# Fitting a nanobody to a mixed polar and nonpolar site on MsrA

A surface that mixes hydrophobic and charged side chains poses a chemical problem: a binder must cover the greasy patches while compensating polar groups for the water it displaces. This site, on peptide methionine sulfoxide reductase MsrA from Maricaulis maris, is such a surface.

Target sequence: MSDPIWKSRIIPAEQALPGRADALSPTTSHAITGREIKADTPEGMQEIFLGLGCFWGAERLFWETDGVWHTAVGYGGGTTPNPTYQETCSGATGHAELVRVVFDPEMLSLDQVLKIFWEGHDPTQGMRQGNDRGTQYRSAIYATTPEQLVAAHDAAARYQAELDGAGLGTITTEIVKAGPFYYAEDEHQQYLARNPSGYCGIGGTGVVCPIGRHAPT

Starting nanobody: QGQLVESGGGLVQPGGSLRLSCADAGDTGKYRTMAWYRQAPGKERELVARINYFGDAKYADFVKGRFTISRDNAKSTLYLQMNSLKPEDTAMYYCARRGGLMRRPDEYDYWGQGTRVTVSA

Computed backbone of the complex, before any changes:
């Protein structure tokens, strides 16, 4: 199914590609840390799944952030089990491109992770990010705990108020409990570290995301 | 990878004050944790204070409210305001910055050459 409508509307589950039973092979190690790509979240740390356009640039944004312990890229939020990159790019899986972010809340709070998320892309663009058009590029927050889900909704409300003040659009970010996460192919993991001449065109609105209640008066 | 340059050290009387500065010429200061460490003669280097990009600061117990770490992200500059100085504070003071990657909390990738603080008894 390469119907162009699925570039602008999430494909219904009954029309999504069938995928496959077997997961893609994990990478042997993270290009920056040497850690296993499928490393479990350590006790005391949190994980969250974030879509903010092309996951090459999204992953770099987070591995460059102190307090982030691990990153990996993959697919989620759609229907097709164990999808490929090519299937996801067709629009026929329903998945977003995601970064798995594992962070140490003693060094980097959830609200700080969300501030980086909101400021790192334009969350008002629906089924695109910049020049990247397709449902796989949608803004998304897939929370792994109820506390994360509440914090994500609260942060979205605060950021929407700032966007309104700047005369910008309405947040289109999908904010829900995380479903399955499917790791992407080896060649996509830490792509911009392995390919220094590569690029990914994600960029923010220029609007600052406040943390907490209010800036001091 | 950037270069850290400390300044503001000197000789001061007990109870006096100094303000240390650290210029980070190789980094815009984005999303990186910065810290002050010190090393007295014959002792191991020890954390004084650290501050993340968002302004969250943590202090060593011996600081006891006497020092304030701050940063100016626009100027890529780290500060340490040191008040009520004691002879025990005599040390070389080092600025440090993390590389922004998945590091252990006490691991810093970039270090300055240090600035000397002497508190005469």
């Amino acid at each position: 199914m390469s119907d162009p409508i699925w570039k602008s509307r999430i494909i219904p589950a009954e029309q999504a590609l069938p995928g496959r039973a077997d997961a893609l092979s994990p990478t042997t190690s993270h290009a920056i840390t040497g850690r296993e790509i499928k490393a479990d979240t350590p006790e005391g740390m949190q994980e969250i799944f974030l879509g903010l356009g092309c996951f090459w640039g999204a992953e770099r944004l987070f591995w460059e952030t102190d307090g982030v312990w691990h990153t990996a890229v993959g697919y989620g939020g759609g229907t097709t089990p164990n999808p490929t990159y090519q299937e996801t790019c067709s629009g026929a899986t329903g998945h977003a491109e995601l970064v798995r972010v594992v962070f140490d809340p003693e060094m980097l709070s959830l609200d700080q992770v969300l501030k980086i998320f909101w400021e790192g892309h334009d969350p008002t663009q629906g089924m695109r990010q910049g020049n990247d058009r397709g449902t796989q590029y949608r803004s998304a927050i897939y929370a792994t705990t109820p506390e994360q889900l509440v914090a994500a909704h609260d942060a979205a409300a605060r950021y929407q108020a700032e966007l309104d003040g700047a005369g910008l659009g309405t947040i289109t970010t999908e904010i829900v409990k995380a479903g399955p996460f499917y790791y992407a192919e080896d060649e996509h993991q830490q792509y911009l570290a392995r390919n220094p001449s590569g690029y990914c065109g994600i960029g923010g609105t220029g609007v600052v995301c406040p943390i907490g209640r209010h800036a001091p008066t | 990878q950037g270069q850290l340059v400390e300044s503001g050290g000197g000789l001061v009387q007990p109870g006096g004050s100094l303000r240390l500065s650290c210029a980070d010429a190789g980094d815009t200061g984005k999303y990186r944790t910065m810290a002050w460490y010190r090393q007295a003669p014959g002792k191991e280097r020890e954390l004084v204070a650290r501050i993340n990009y968002f302004g969250d600061a943590k202090y060593a117990d011996f600081v006891k409210g006497r020092f304030t770490i701050s940063r100016d992200n626009a100027k890529s500059t780290l500060y340490l305001q040191m008040n009520s100085l004691k002879p025990e504070d005599t040390a070389m003071y080092y600025c440090a910055r993390r590389g922004g990657l998945m590091r252990r909390p006490d691991e810093y990738d970039y270090w300055g050459q240090g600035t000397r603080v002497t508190v005469s008894a």

All structures here are computed, and every gain, loss or lack of change is an estimate rather than a measurement. Numbering runs sequentially along each chain, without an antibody scheme.

Initially, the binder's CDR1 lies against target L61, E64 to D66 and I116, CDR2 covers the area around target Q112, and CDR3 reaches target I32, W63, D66 and W69. Each variant mutates the reference, meaning the best binder design so far, and is compared with it.

## G29->S and L101->A

G29 in CDR1 has no lasting target contact, while L101 in CDR3 rests against target I32 and W63. Predicted affinity increases, and both mutations enter the reference.

S29 remains unengaged. A101 still touches target W63 and adds a hydrogen bond between their backbones. A shorter side chain may let the main chains approach, though the two mutations are not separated.

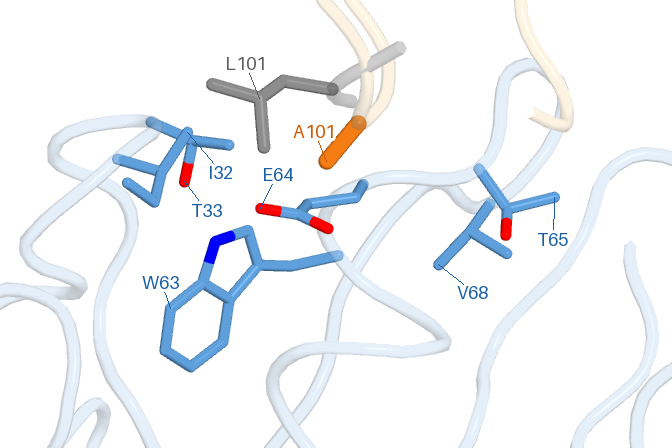
L101->A near target I32, W63 and V68, with the old side chain gray, the new one orange and target residues blue. Dashes in these pictures mark polar contacts in a single prediction; a bond that most other predictions lack is treated as absent in the text.

## Y31->N

Y31 in CDR1 nestles against target L61, T65 and I116, and its backbone hydrogen-bonds to that of target D66. The calculation strongly disfavors this variant.

N31 only grazes target E64 and D66, and binder A101 loses its hold on target W63. Small, polar asparagine probably cannot replace the ring's nonpolar surface. Y31 stays.

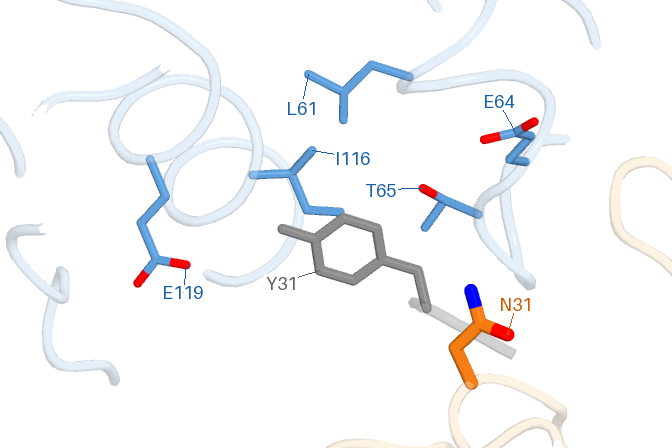
Y31->N beside target L61, T65 and I116.

## A101->L and E107->D

A101 touches target W63 and bonds to its backbone; E107 in CDR3 has no regular partner. The modelled interaction gets weaker, so neither mutation is kept.

D107 is also unengaged. L101 reaches target I32, T33, W63, V68 and W69 but lacks the backbone bond, suggesting that broader packing here does not repay its loss.

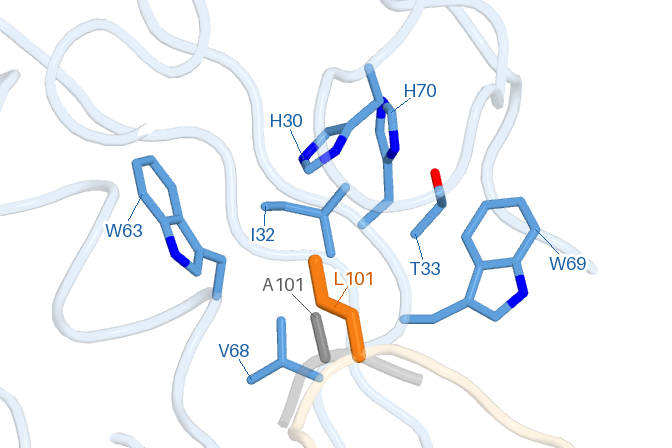
A101->L among target I32, T33, W63, V68 and W69.

## R98->G

R98 in CDR3 leans on target D66 and forms a salt bridge with it. Predicted affinity increases greatly, making this variant the reference.

G98 hardly reaches target D66, but binder M102 gains a backbone hydrogen bond to target R35. Removing bulk may let CDR3 settle better. A salt bridge carries costs in desolvation and side-chain ordering, so it need not be a net benefit.

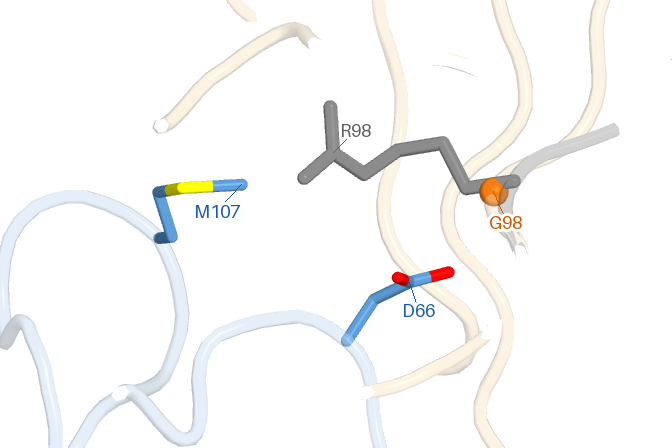
R98->G beside target D66 and M107.

## R32->N and F54->H

R32 in CDR1 hydrogen-bonds to the backbone of target E64, and F54 in CDR2 sits against target L108, Q112, K115 and I116. This variant is expected to be a much weaker binder and is dropped.

Its placement is too uncertain to assign contacts. Asparagine's shorter reach, histidine's polarity or both could be responsible.

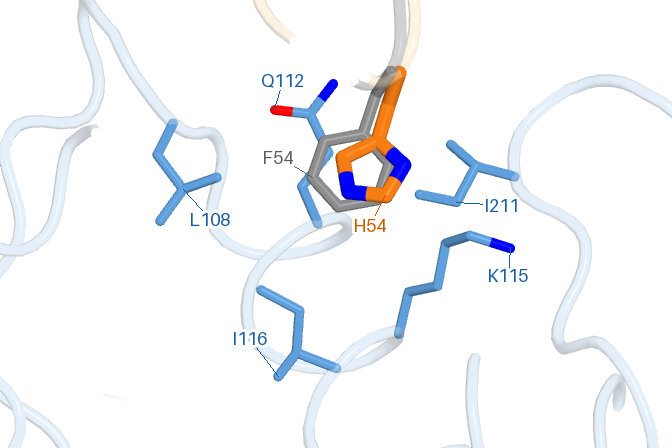
F54->H with target L108, Q112, K115 and I116.

## A101->G

A101 meets target W63 through both packing and a backbone bond. Predicted affinity decreases, and alanine is retained.

G101 keeps the bond but loses the packing, and binder M102 no longer bonds to target R35. Alanine looks like a compromise: smaller than leucine, yet offering a methyl group and more rigidity than glycine.

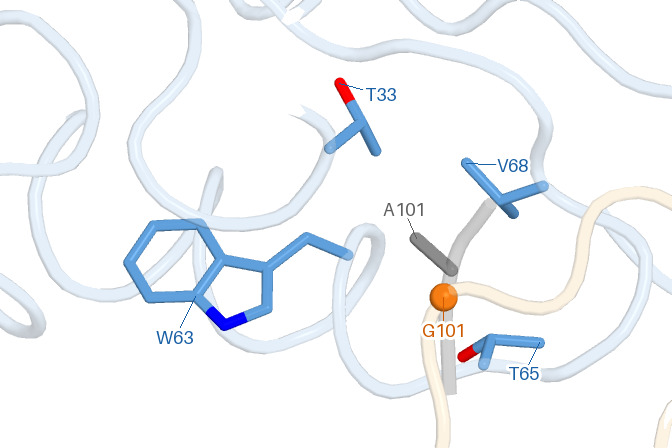
A101->G near target W63 and V68.

## G98->Y

G98 makes only glancing contact with target D66. With tyrosine, the modelled interaction gets much weaker, so glycine stays.

Y98 lies against target D66 and M107, but backbone hydrogen bonds from binder G100 to target D66 and binder M102 to target R35 disappear. As with arginine, a large side chain here seems to make contacts at the rest of the loop's expense.

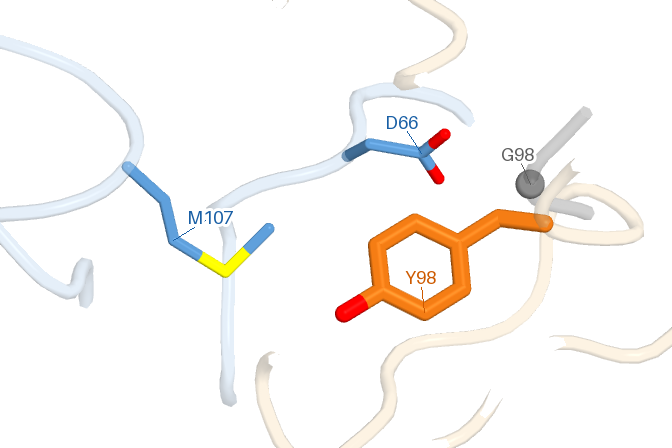
G98->Y beside target D66 and M107.

## Y31->K and N52->F

Y31 covers target L61, T65 and I116, while N52 in CDR2 hydrogen-bonds to target Q112 and the backbone of target M107. The pair is heavily disfavored by the calculation and is set aside.

No reliable arrangement emerges. Lysine brings charge to a largely nonpolar patch, and phenylalanine cannot make asparagine's side-chain hydrogen bonds; either might account for the result.

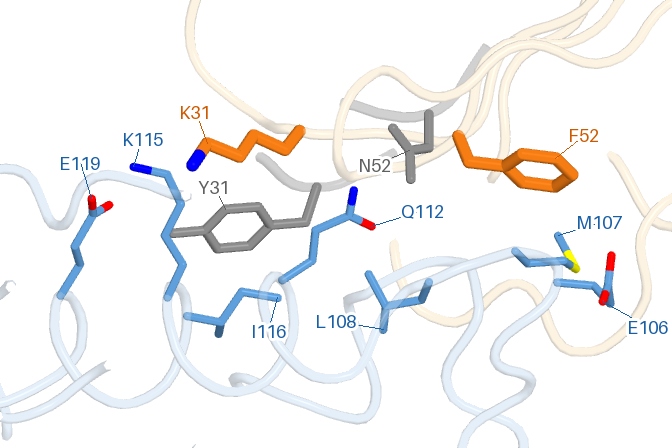
Y31->K and N52->F, with the variant laid onto the earlier design's pose, near target M107, Q112 and I116.

## R50->K and P105->L

R50 in CDR2 brushes target E106 and M107; P105 in CDR3 has no persistent contact. Predicted affinity decreases, leaving the reference unchanged.

K50 has no stable partner, and L105 only skims target D104 and M107. These marginal contacts do not explain the decrease.

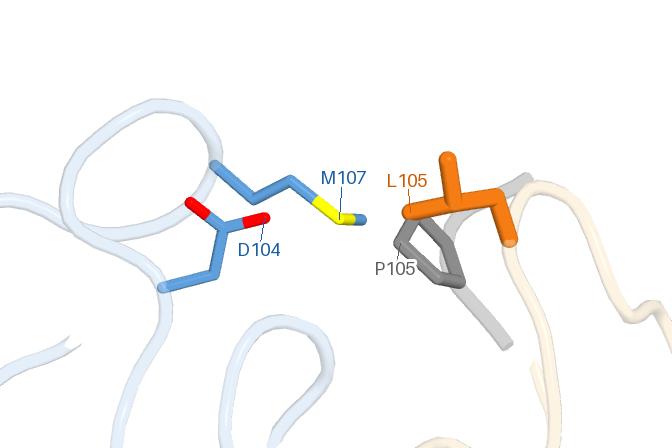
P105->L near target D104 and M107.

## F54->W and G99->L

F54 occupies the patch around target L108 and I116, and G99 in CDR3 lightly touches target D66. A much weaker binder is expected, and neither mutation carries forward.

The complex cannot be modelled with confidence. Both mutations add bulk, so crowding at either position is plausible.

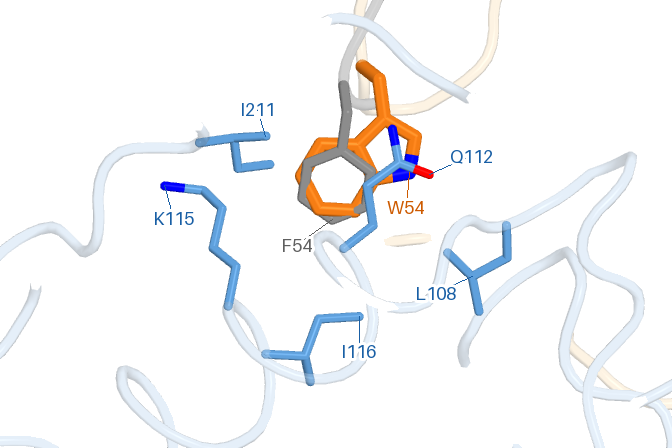
F54->W with target L108, Q112, K115 and I116.

## F54->W and P105->I

Here the same mutation of F54, which contacts target L108, Q112, K115 and I116, accompanies one at the unengaged P105. Predicted affinity decreases sharply, and the reference stands.

W54 covers the same residues plus target I211, while I105 finds no partner. However, binder N52 loses both hydrogen bonds and binder T33 comes away from target D66. The larger ring may displace its neighbors, although losing proline could also matter.

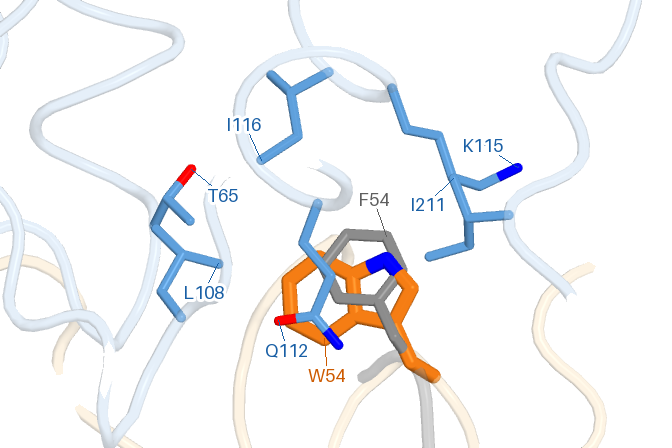
F54->W among target L108, Q112, K115, I116 and I211.

## F54->N

This mutation alone replaces the ring lying on target L108, Q112, K115 and I116 with a small amide. The modelled interaction gets far weaker, so F54 remains.

There is no trustworthy pose to inspect, but lost hydrophobic burial is a likely cause.

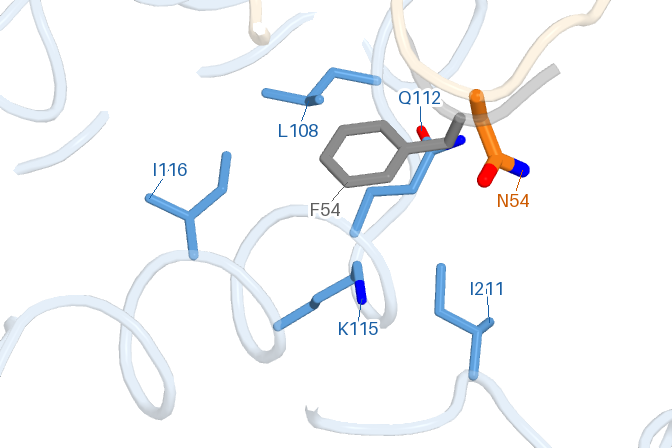
F54->N with target L108, Q112, K115 and I116.

## G100->H

G100 in CDR3 hydrogen-bonds through its backbone to target D66. Histidine is strongly disfavored by the calculation and is not adopted.

H100 loses that bond and merely brushes target I32, W63 and E64. Binder R103 gains a salt bridge to target D66, but binder M102 loses its bond to target R35. The loop probably relies on glycine's small size or unusual backbone freedom.

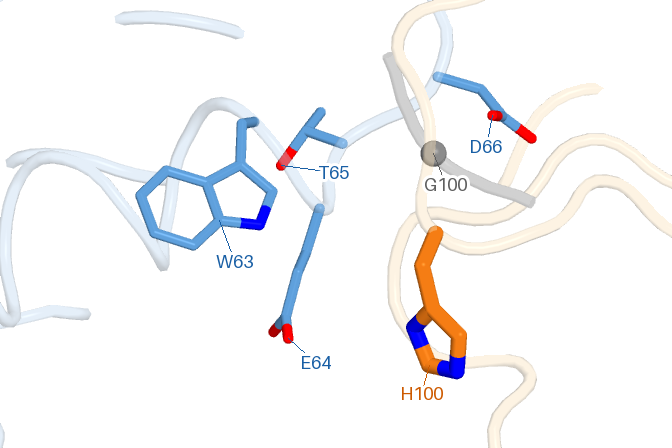
G100->H near target W63, E64 and D66.

## F54->L

Leucine keeps position 54 hydrophobic but removes the ring that meets target L108, Q112, K115 and I116. Predicted affinity decreases steeply, and the reference keeps phenylalanine.

The binder's placement is again unresolved. Hydrophobicity alone appears insufficient; taken together, the variants here suggest that phenylalanine's size and flat shape also matter.

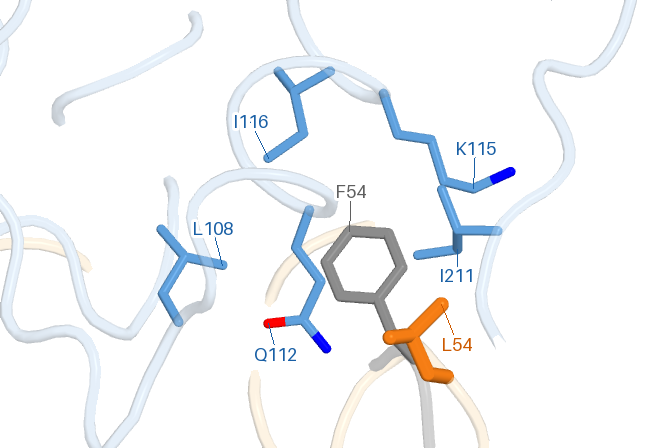
F54->L with target L108, Q112, K115 and I116.

## M102->R and R104->S

In CDR3, M102 rests on target W69 and bonds through its backbone to target R35, while R104 has no consistent contact. The calculation favors this variant, which becomes the reference.

R102 keeps the backbone bond and trades the packing for a salt bridge with target D66; S104 is unengaged. Position 102 may offer arginine a better approach to that carboxylate than position 98 does, though R104->S could also contribute.

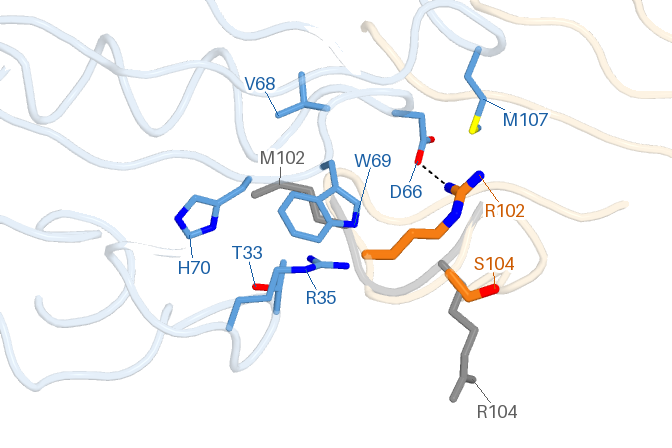
M102->R and R104->S with target R35, D66 and W69.

## D56->E and R103->Y

D56 in CDR2 hydrogen-bonds to target Q112, and R103 in CDR3 to the backbone of target T33. The variant is expected to be a weaker binder and is not kept.

E56 still bonds to target Q112, but Y103 has no lasting contact. Binder N52 loses both hydrogen bonds, and binder R102 its salt bridge. Either the longer acid or the missing arginine could disturb these polar contacts.

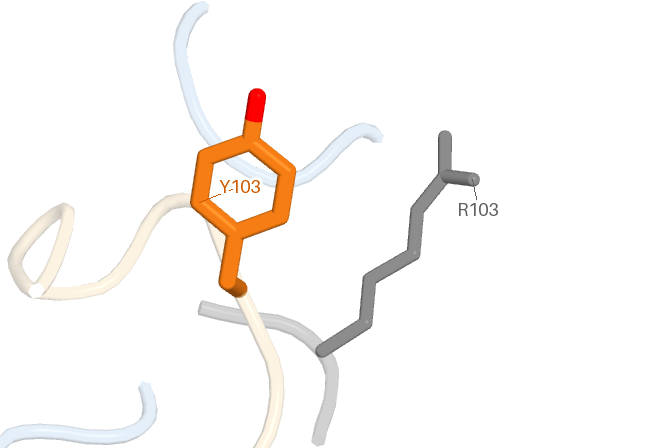
R103->Y, with the old binder laid onto the new pose and no target residue close enough to draw.

## The resulting design

The best design carries G29->S, R98->G, L101->A, M102->R and R104->S. It is expected to be a much stronger binder than the start, and its interface is predicted with confidence.

Final sequence: QGQLVESGGGLVQPGGSLRLSCADAGDTSKYRTMAWYRQAPGKERELVARINYFGDAKYADFVKGRFTISRDNAKSTLYLQMNSLKPEDTAMYYCARGGGARRSPDEYDYWGQGTRVTVSA

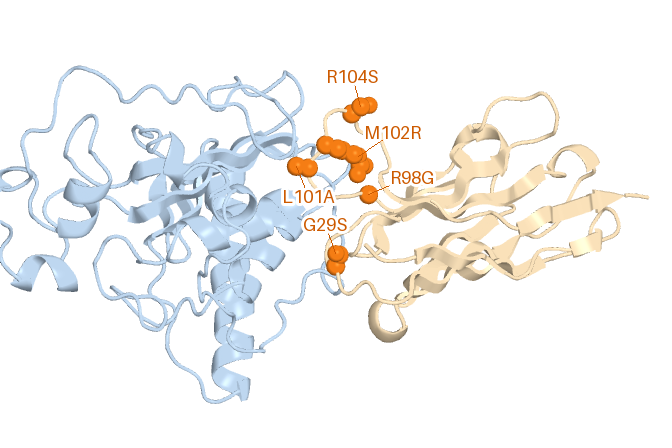
The final complex, with the target pale blue, the binder pale orange and side chains that differ from the start as orange spheres.

## What this target wants from a binder

The predictions favor two aromatic anchors: tyrosine at binder position 31, against target L61, T65 and I116, and phenylalanine at 54, against target L108, Q112, K115 and I116. Binder R32, N52, D56 and R103 supply surrounding hydrogen bonds, although none is mutated alone. The final model also pairs binder K58 with target E106 and rests binder P105 on target M107.

In CDR3, the calculation prefers glycine at 98 and 100 and alanine at 101, apparently because small residues let the backbone bond to target R35, W63 and D66. Arginine at 102, introduced alongside serine at 104, is favored and gives target D66 a charged partner.

The predictions argue against replacing either aromatic anchor, adding bulk at binder positions 98, 100 or 101, or trimming 101 to glycine. At this site, extra side-chain contacts are repeatedly disfavored when they come at the cost of backbone hydrogen bonds.